# An antibody Fv against a Woesearchaeota N-acetyltransferase

A glutamate at the start of a short acidic loop marks this site on an N-acetyltransferase from a Candidatus Woesearchaeota archaeon. A strand bearing valines leads into it, with a second acidic loop and an arginine-bearing helix nearby. The binder is an antibody Fv of 223 residues.

Target: MVWYFAVTRGFLMTLELVVDEELQLKEFRPEDAAAIFNLIDRNRAHLSQHGDDTAQKYPTETVVYESIVHPKNPQRKRFGMWSEDTLVGSINLTLEGHSAEIGYYLGSEFQGKKYMTRSVRRIVSYGFDELGLKRIYAKVHVQNMASRAVLMAAGFSFITLKGESAIYVQNRNITTT

Starting design: VH: QVQLVQSGAEVKKPGSSVKVSCKASGYNFNNYLIHWVRQAPGQGLEWMGWILPVLDTTQYNEKFKGRVTITADKSTSTAYMELSSLRSEDTAVYYCARAKNQILYWGQGTTVTVSS VL: DIQMTQSPSSLSASVGDRVTITCKASQNVGKRLAWYQQKPGKAPKSLISSATKLNSGVPSRFSGSGSGTDFTLTISSLQPEDFATYFCQQRMGGTRTFGQGTKVEIK

The structures and all effects on binding come from computational prediction, and none has been measured. H: and L: mark the binder's heavy and light chains, and residues without a prefix belong to the target. Numbering runs sequentially along each chain and follows no antibody scheme.

In the starting model, the heavy chain covers Val18, Val19 and that glutamate, Glu21, and reaches Arg122 on the helix. The light chain meets Glu22, Ser83 and Glu84 in the loops. Each step mutates the template, meaning the best design up to that point.

## Step 1: H:leucine 33 to alanine

Mutating H:leucine 33 to alanine is predicted to weaken binding greatly. In the template, this CDR-H1 leucine rests against Val18 and Glu21, spanning strand and loop. With alanine, the model cannot place the antibody reliably. A methyl group probably leaves too much of that space unfilled, and the leucine stays.

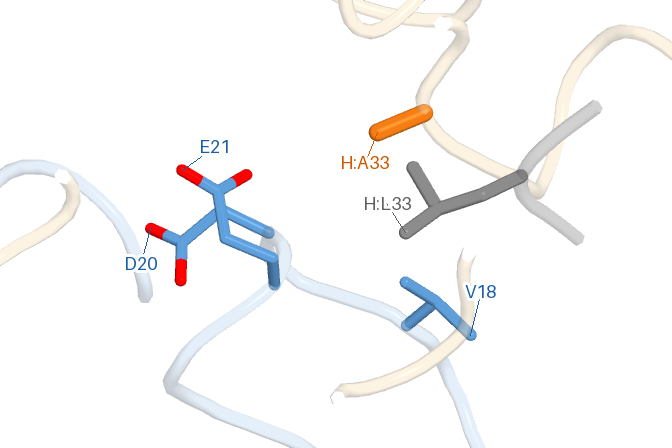
H:leucine 33 to alanine near Val18, Asp20 and Glu21, with the old side chain gray, the new one orange and target residues blue. Dashes in these pictures mark polar contacts in a single prediction; the description keeps to bonds found in a majority of the models.

## Step 2: H:tyrosine 32 to leucine

Changing H:tyrosine 32 to leucine is expected to leave affinity about the same. This CDR-H1 tyrosine has no consistent contact with the target, and leucine only grazes Val18. The ring and hydroxyl appear dispensable in this design, but replacing them offers no advantage, so the template is unchanged.

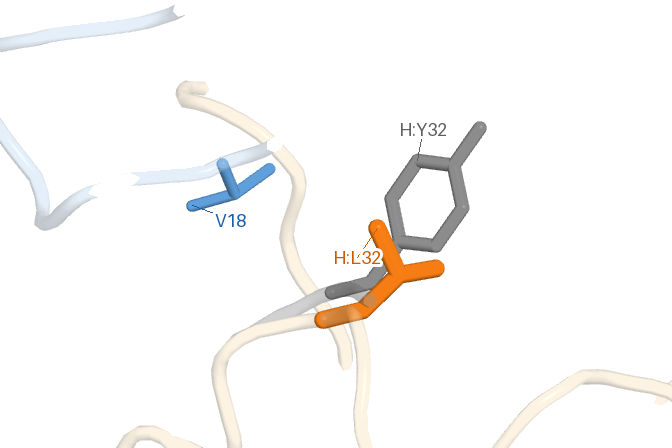
H:tyrosine 32 to leucine beside Val18.

## Step 3: H:leucine 33 to histidine

With H:leucine 33 changed to histidine, the Fv is expected to be a much weaker binder. Leucine's fit against Val18 and Glu21 gives way to an uncertain binding arrangement. Histidine has roughly comparable bulk, but it is flat and polar, which suggests that shape and hydrophobic character matter here as well as volume. The mutation is dropped.

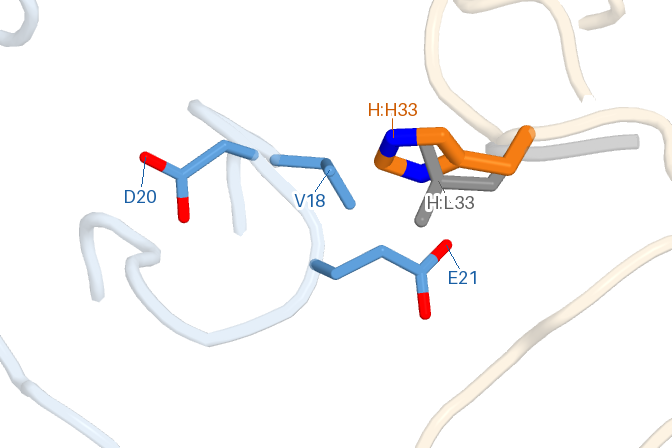
H:leucine 33 to histidine with Val18, Asp20 and Glu21.

## Step 4: L:arginine 32 to glutamate

The mutation of L:arginine 32 to glutamate is predicted to reduce affinity sharply. From CDR-L1, the arginine forms a salt bridge with Glu22, hydrogen bonds to Ser83 and lies against Glu84. The variant has no dependable docked structure. Placing a negative charge between two acidic loops likely turns attraction into repulsion, and the template keeps its arginine.

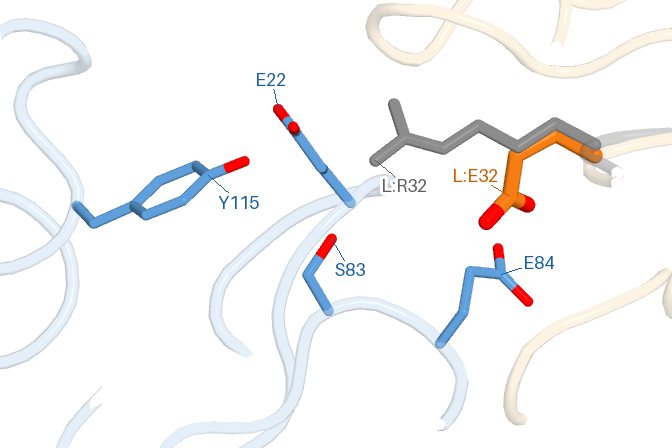
L:arginine 32 to glutamate, overlaid on the earlier design's pose, with Glu22, Ser83, Glu84 and Tyr115.

## Step 5: H:leucine 55 to tryptophan

Taking H:leucine 55 to tryptophan is predicted to weaken binding by a wide margin. This CDR-H2 leucine, like its neighbor H:Val54, leans on Arg122 in the helix. Tryptophan can stack well on arginine in other settings, yet here the model finds no convincing complex. The indole may be too large for the space beside the helix, and it is not adopted.

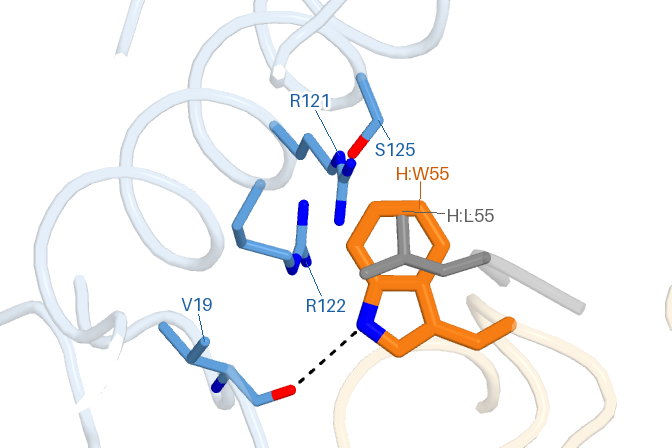
H:leucine 55 to tryptophan near Val19, Arg121, Arg122 and Ser125.

## Step 6: H:leucine 33 to tyrosine

A much weaker binder is expected from changing H:leucine 33 to tyrosine. The leucine sits on Val18 and Glu21, whereas the tyrosine variant cannot be positioned with confidence. Together with alanine and histidine, this points to a snug space suited to a medium-sized aliphatic group. Leucine remains in the template.

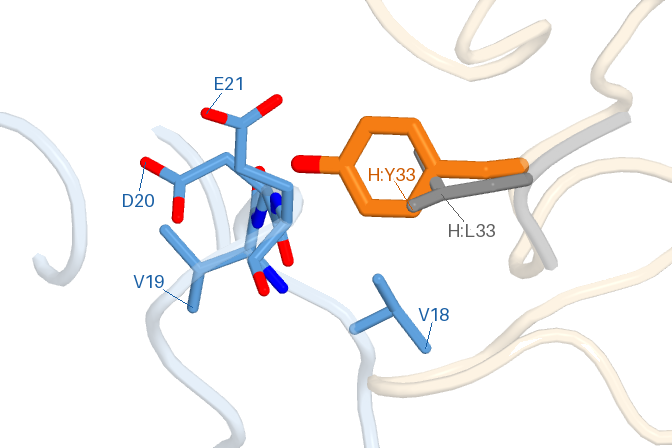
H:leucine 33 to tyrosine, overlaid on the earlier design's pose, with Val18, Val19, Asp20 and Glu21.

## Step 7: H:asparagine 31 to proline

Mutating H:asparagine 31 to proline makes little difference to predicted binding. The CDR-H1 asparagine hydrogen bonds to Arg122, while proline merely brushes Val18 and Arg122. H:Lys100 also loses its contact with Gln24. These interactions seem to contribute little on balance, but with nothing gained, asparagine is retained.

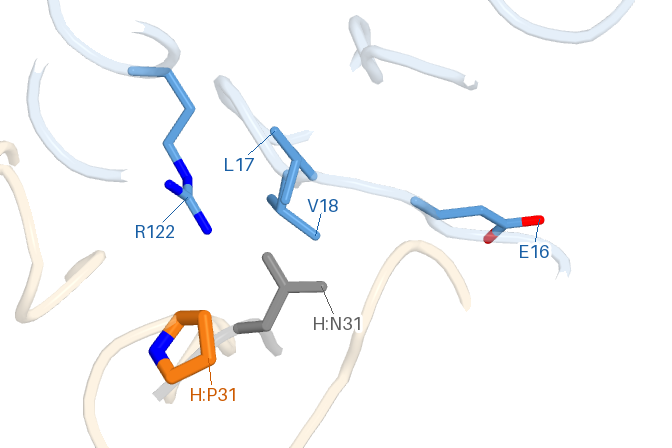
H:asparagine 31 to proline among Glu16, Leu17, Val18 and Arg122.

## Step 8: L:leucine 33 to phenylalanine

The change from L:leucine 33 to phenylalanine is predicted to strengthen binding. Neither side chain holds a contact with the target, so the contacts do not explain the gain. This CDR-L1 position usually faces into the antibody domain, and a larger residue might steady the loop carrying L:Arg32. This variant becomes the template.

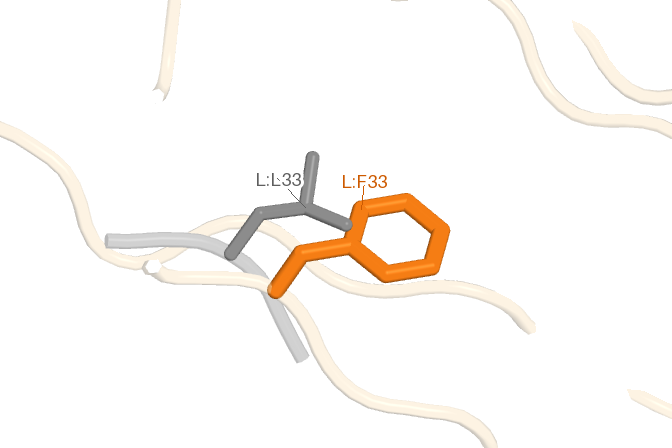
L:leucine 33 to phenylalanine, with no target residue near enough to be drawn.

## Step 9: H:leucine 33 to tyrosine

On the template carrying L:Phe33, changing H:leucine 33 to tyrosine is again expected to reduce affinity greatly. The leucine now touches Asp20 as well as Val18 and Glu21, and tyrosine once more leaves the complex without a reliable arrangement. The light-chain mutation apparently does nothing to accommodate a ring here, so H:Leu33 stays.

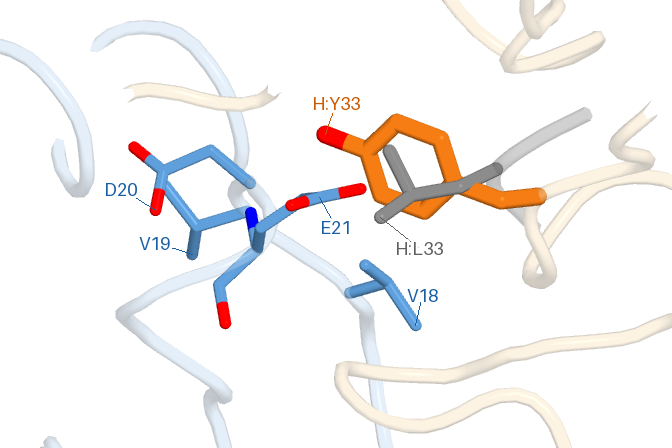
H:leucine 33 to tyrosine beside Val18, Val19, Asp20 and Glu21.

## Step 10: L:glycine 94 to valine

Replacing L:glycine 94 with valine is predicted to weaken binding. The CDR-L3 glycine makes glancing contact with Glu21, and valine has no lasting contact at all. A salt bridge from L:Arg32 to Glu84 appears, but the design still falls behind. Glycine permits backbone angles that a β-branched residue disfavors, so valine may reshape the loop. It is not carried forward.

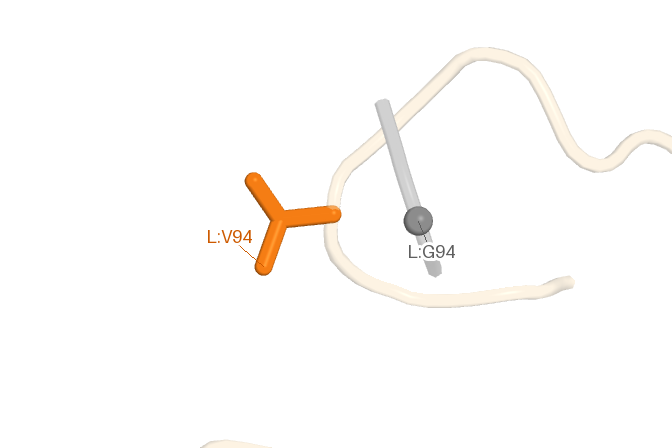
L:glycine 94 to valine, with the old binder overlaid on the new pose and no target residue near enough to be drawn.

## Step 11: H:glutamine 102 to asparagine

Shortening H:glutamine 102 to asparagine is expected to enhance affinity. The CDR-H3 glutamine has no regular partner on the target, while asparagine just reaches Glu84. Elsewhere, H:Tyr32 settles against Val18 and L:Ser50 gains a hydrogen bond to Glu84. In exchange, H:Asn31 loses hydrogen bonds to the backbone of Glu16 and Val18, and H:Lys100 loses its salt bridge with Glu16.

The shorter amide may let the antibody sit more favorably against Glu84, though no single contact clearly accounts for the gain. H:Asn102 joins L:Phe33 in the template.

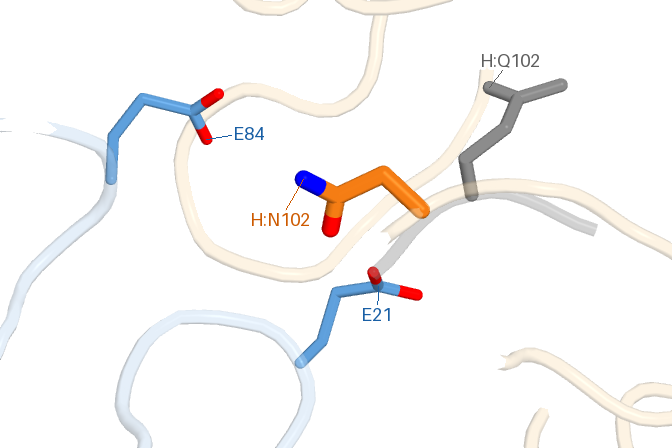
H:glutamine 102 to asparagine near Glu21 and Glu84.

## Step 12: L:lysine 31 to asparagine

Predicted affinity is essentially unchanged by mutating L:lysine 31 to asparagine. The CDR-L1 lysine has no stable contact, and asparagine only skims Asp85. Hydrogen bonds form from H:Asn28 to Glu130 and from the L:Gly93 backbone to Glu22, while those from L:Arg32 to Ser83 and L:Ser50 to Glu84 disappear. The exchanges may roughly cancel, and the template keeps lysine.

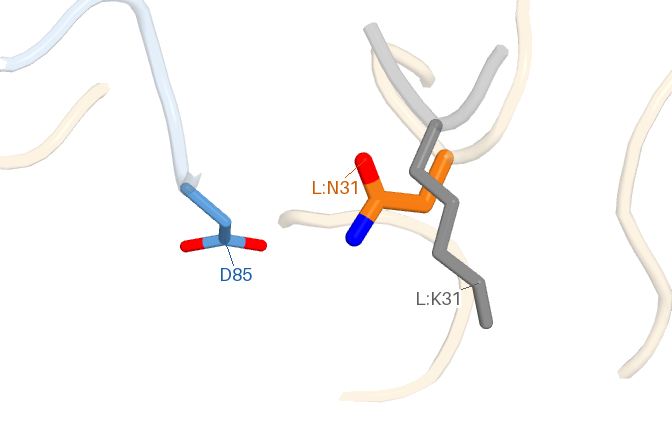
L:lysine 31 to asparagine next to Asp85.

## Step 13: L:arginine 96 to tyrosine

With L:arginine 96 changed to tyrosine, the Fv is expected to be a stronger binder. The CDR-L3 arginine forms a salt bridge with Glu21, and tyrosine instead lies against that residue. L:Arg32 gains a hydrogen bond to the Glu21 backbone, and H:Asn31 recovers its bonds to the backbone of Glu16 and Val18. Hydrogen bonds from H:His35 to Glu21 and from L:Arg32 to Ser83 are lost.

Giving up a salt bridge can pay when other groups can meet the charge. Here the ring may enclose Glu21 more closely while L:Arg32 and L:Arg91 supply positive partners. L:Tyr96 enters the template.

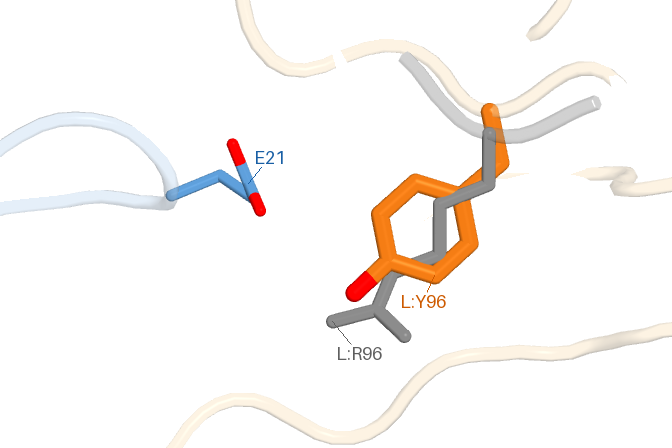
L:arginine 96 to tyrosine beside Glu21.

## Step 14: L:arginine 32 to aspartate

A large loss of affinity is predicted for L:arginine 32 to aspartate. In this template, the arginine forms salt bridges with Glu21 and Glu84, hydrogen bonds to the Glu21 backbone and rests on Glu22 and Glu84. With aspartate, the model settles on no trustworthy complex. As with glutamate, charge repulsion is a likely cause, here compounded by much shorter reach. Arginine is kept.

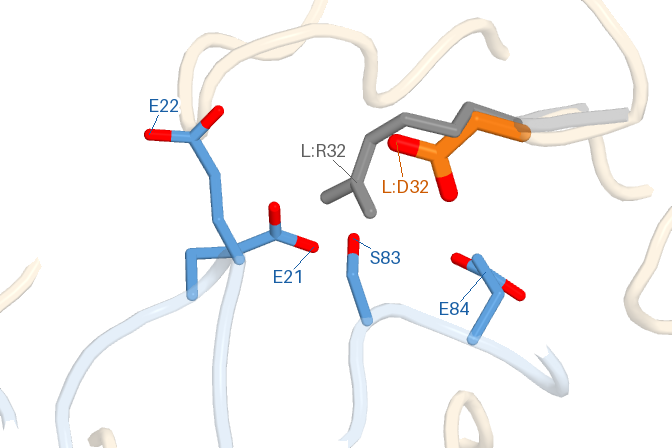
L:arginine 32 to aspartate, overlaid on the earlier design's pose, with Glu21, Glu22, Ser83 and Glu84.

## Step 15: H:tryptophan 50 to valine

Mutating H:tryptophan 50 to valine is predicted to weaken binding. The CDR-H2 indole covers Asp20 and Glu21, whereas valine maintains no contact. H:His35 and L:Tyr96 gain hydrogen bonds to Glu21, but L:Arg32 loses its salt bridge with Glu21 and its packing against Glu22, and L:Ser50 releases Glu84. The broad ring probably helps hold the acidic loop in register with the light chain, and it remains in place.

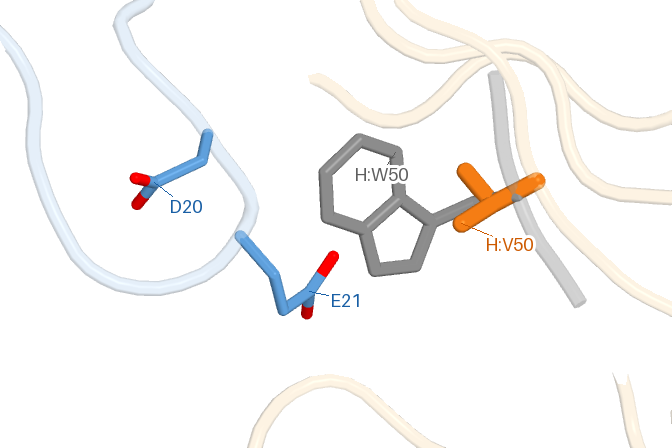
H:tryptophan 50 to valine with Asp20 and Glu21.

## Step 16: L:lysine 31 to asparagine

On the template carrying L:Tyr96, changing L:lysine 31 to asparagine is again expected to have little effect on binding. Lysine grazes Asp85, and asparagine grazes Glu84. A positive charge seems to count for little at this fringe position, even with acidic residues close by. The template is unchanged.

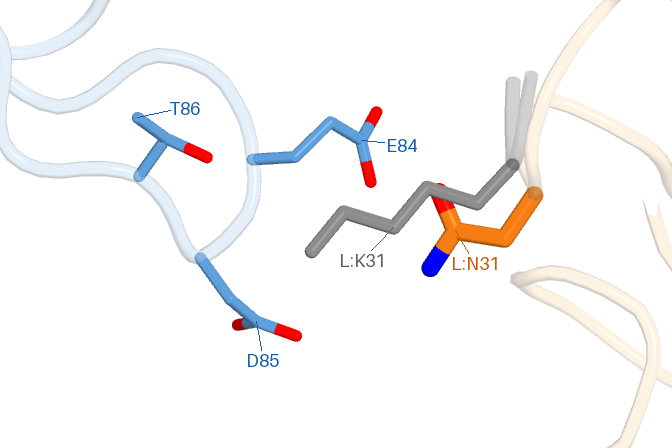
L:lysine 31 to asparagine near Glu84, Asp85 and Thr86.

## The best design

The best design comes from step 13 and combines L:leucine 33 to phenylalanine, H:glutamine 102 to asparagine and L:arginine 96 to tyrosine. It is expected to be a much stronger binder than the starting Fv, and its interface is modelled with confidence.

Final design: VH: QVQLVQSGAEVKKPGSSVKVSCKASGYNFNNYLIHWVRQAPGQGLEWMGWILPVLDTTQYNEKFKGRVTITADKSTSTAYMELSSLRSEDTAVYYCARAKNNILYWGQGTTVTVSS VL: DIQMTQSPSSLSASVGDRVTITCKASQNVGKRFAWYQQKPGKAPKSLISSATKLNSGVPSRFSGSGSGTDFTLTISSLQPEDFATYFCQQRMGGTYTFGQGTKVEIK

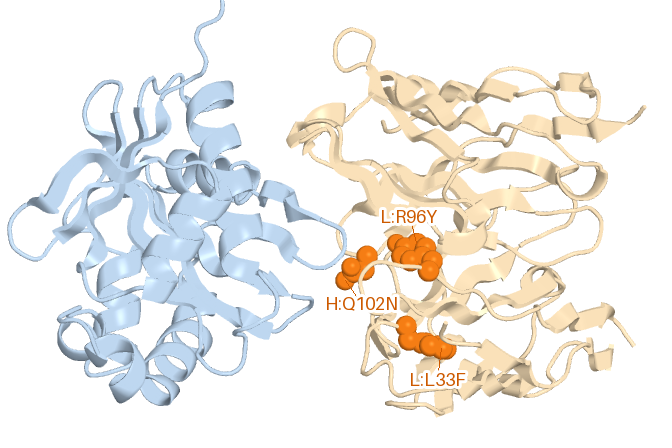
The final complex, with the target pale blue, the binder pale orange and side chains that differ from the start as orange spheres.

## What this target wants from a binder

The predictions favor a close fit around Glu21, with positive charge alongside it. H:Leu33, H:Trp50 and L:Tyr96 enclose this residue, while L:Arg32 and L:Arg91 form salt bridges with both Glu21 and Glu84. H:Asn102 and L:Ser50 add hydrogen bonds to Glu84 in the final model, and L:Lys53 pairs with Asp85.

The strand and helix are met largely by aliphatic side chains: H:Leu33 on Val18, H:Leu52 on Val18 and Val19, and H:Val54 and H:Leu55 on Arg122. Of the side chains compared, the predictions prefer leucine at H:33 and H:55, a large aromatic at H:50 and L:96, the shorter amide at H:102, glycine at L:94 and, away from the target, phenylalanine at L:33. H:31, H:32 and L:31 tolerate the replacements tried.

The predictions argue most strongly against an acidic residue at L:32, a small side chain or a ring at H:33, and tryptophan at H:55. Valine at H:50 or L:94 carries a smaller but clear predicted cost.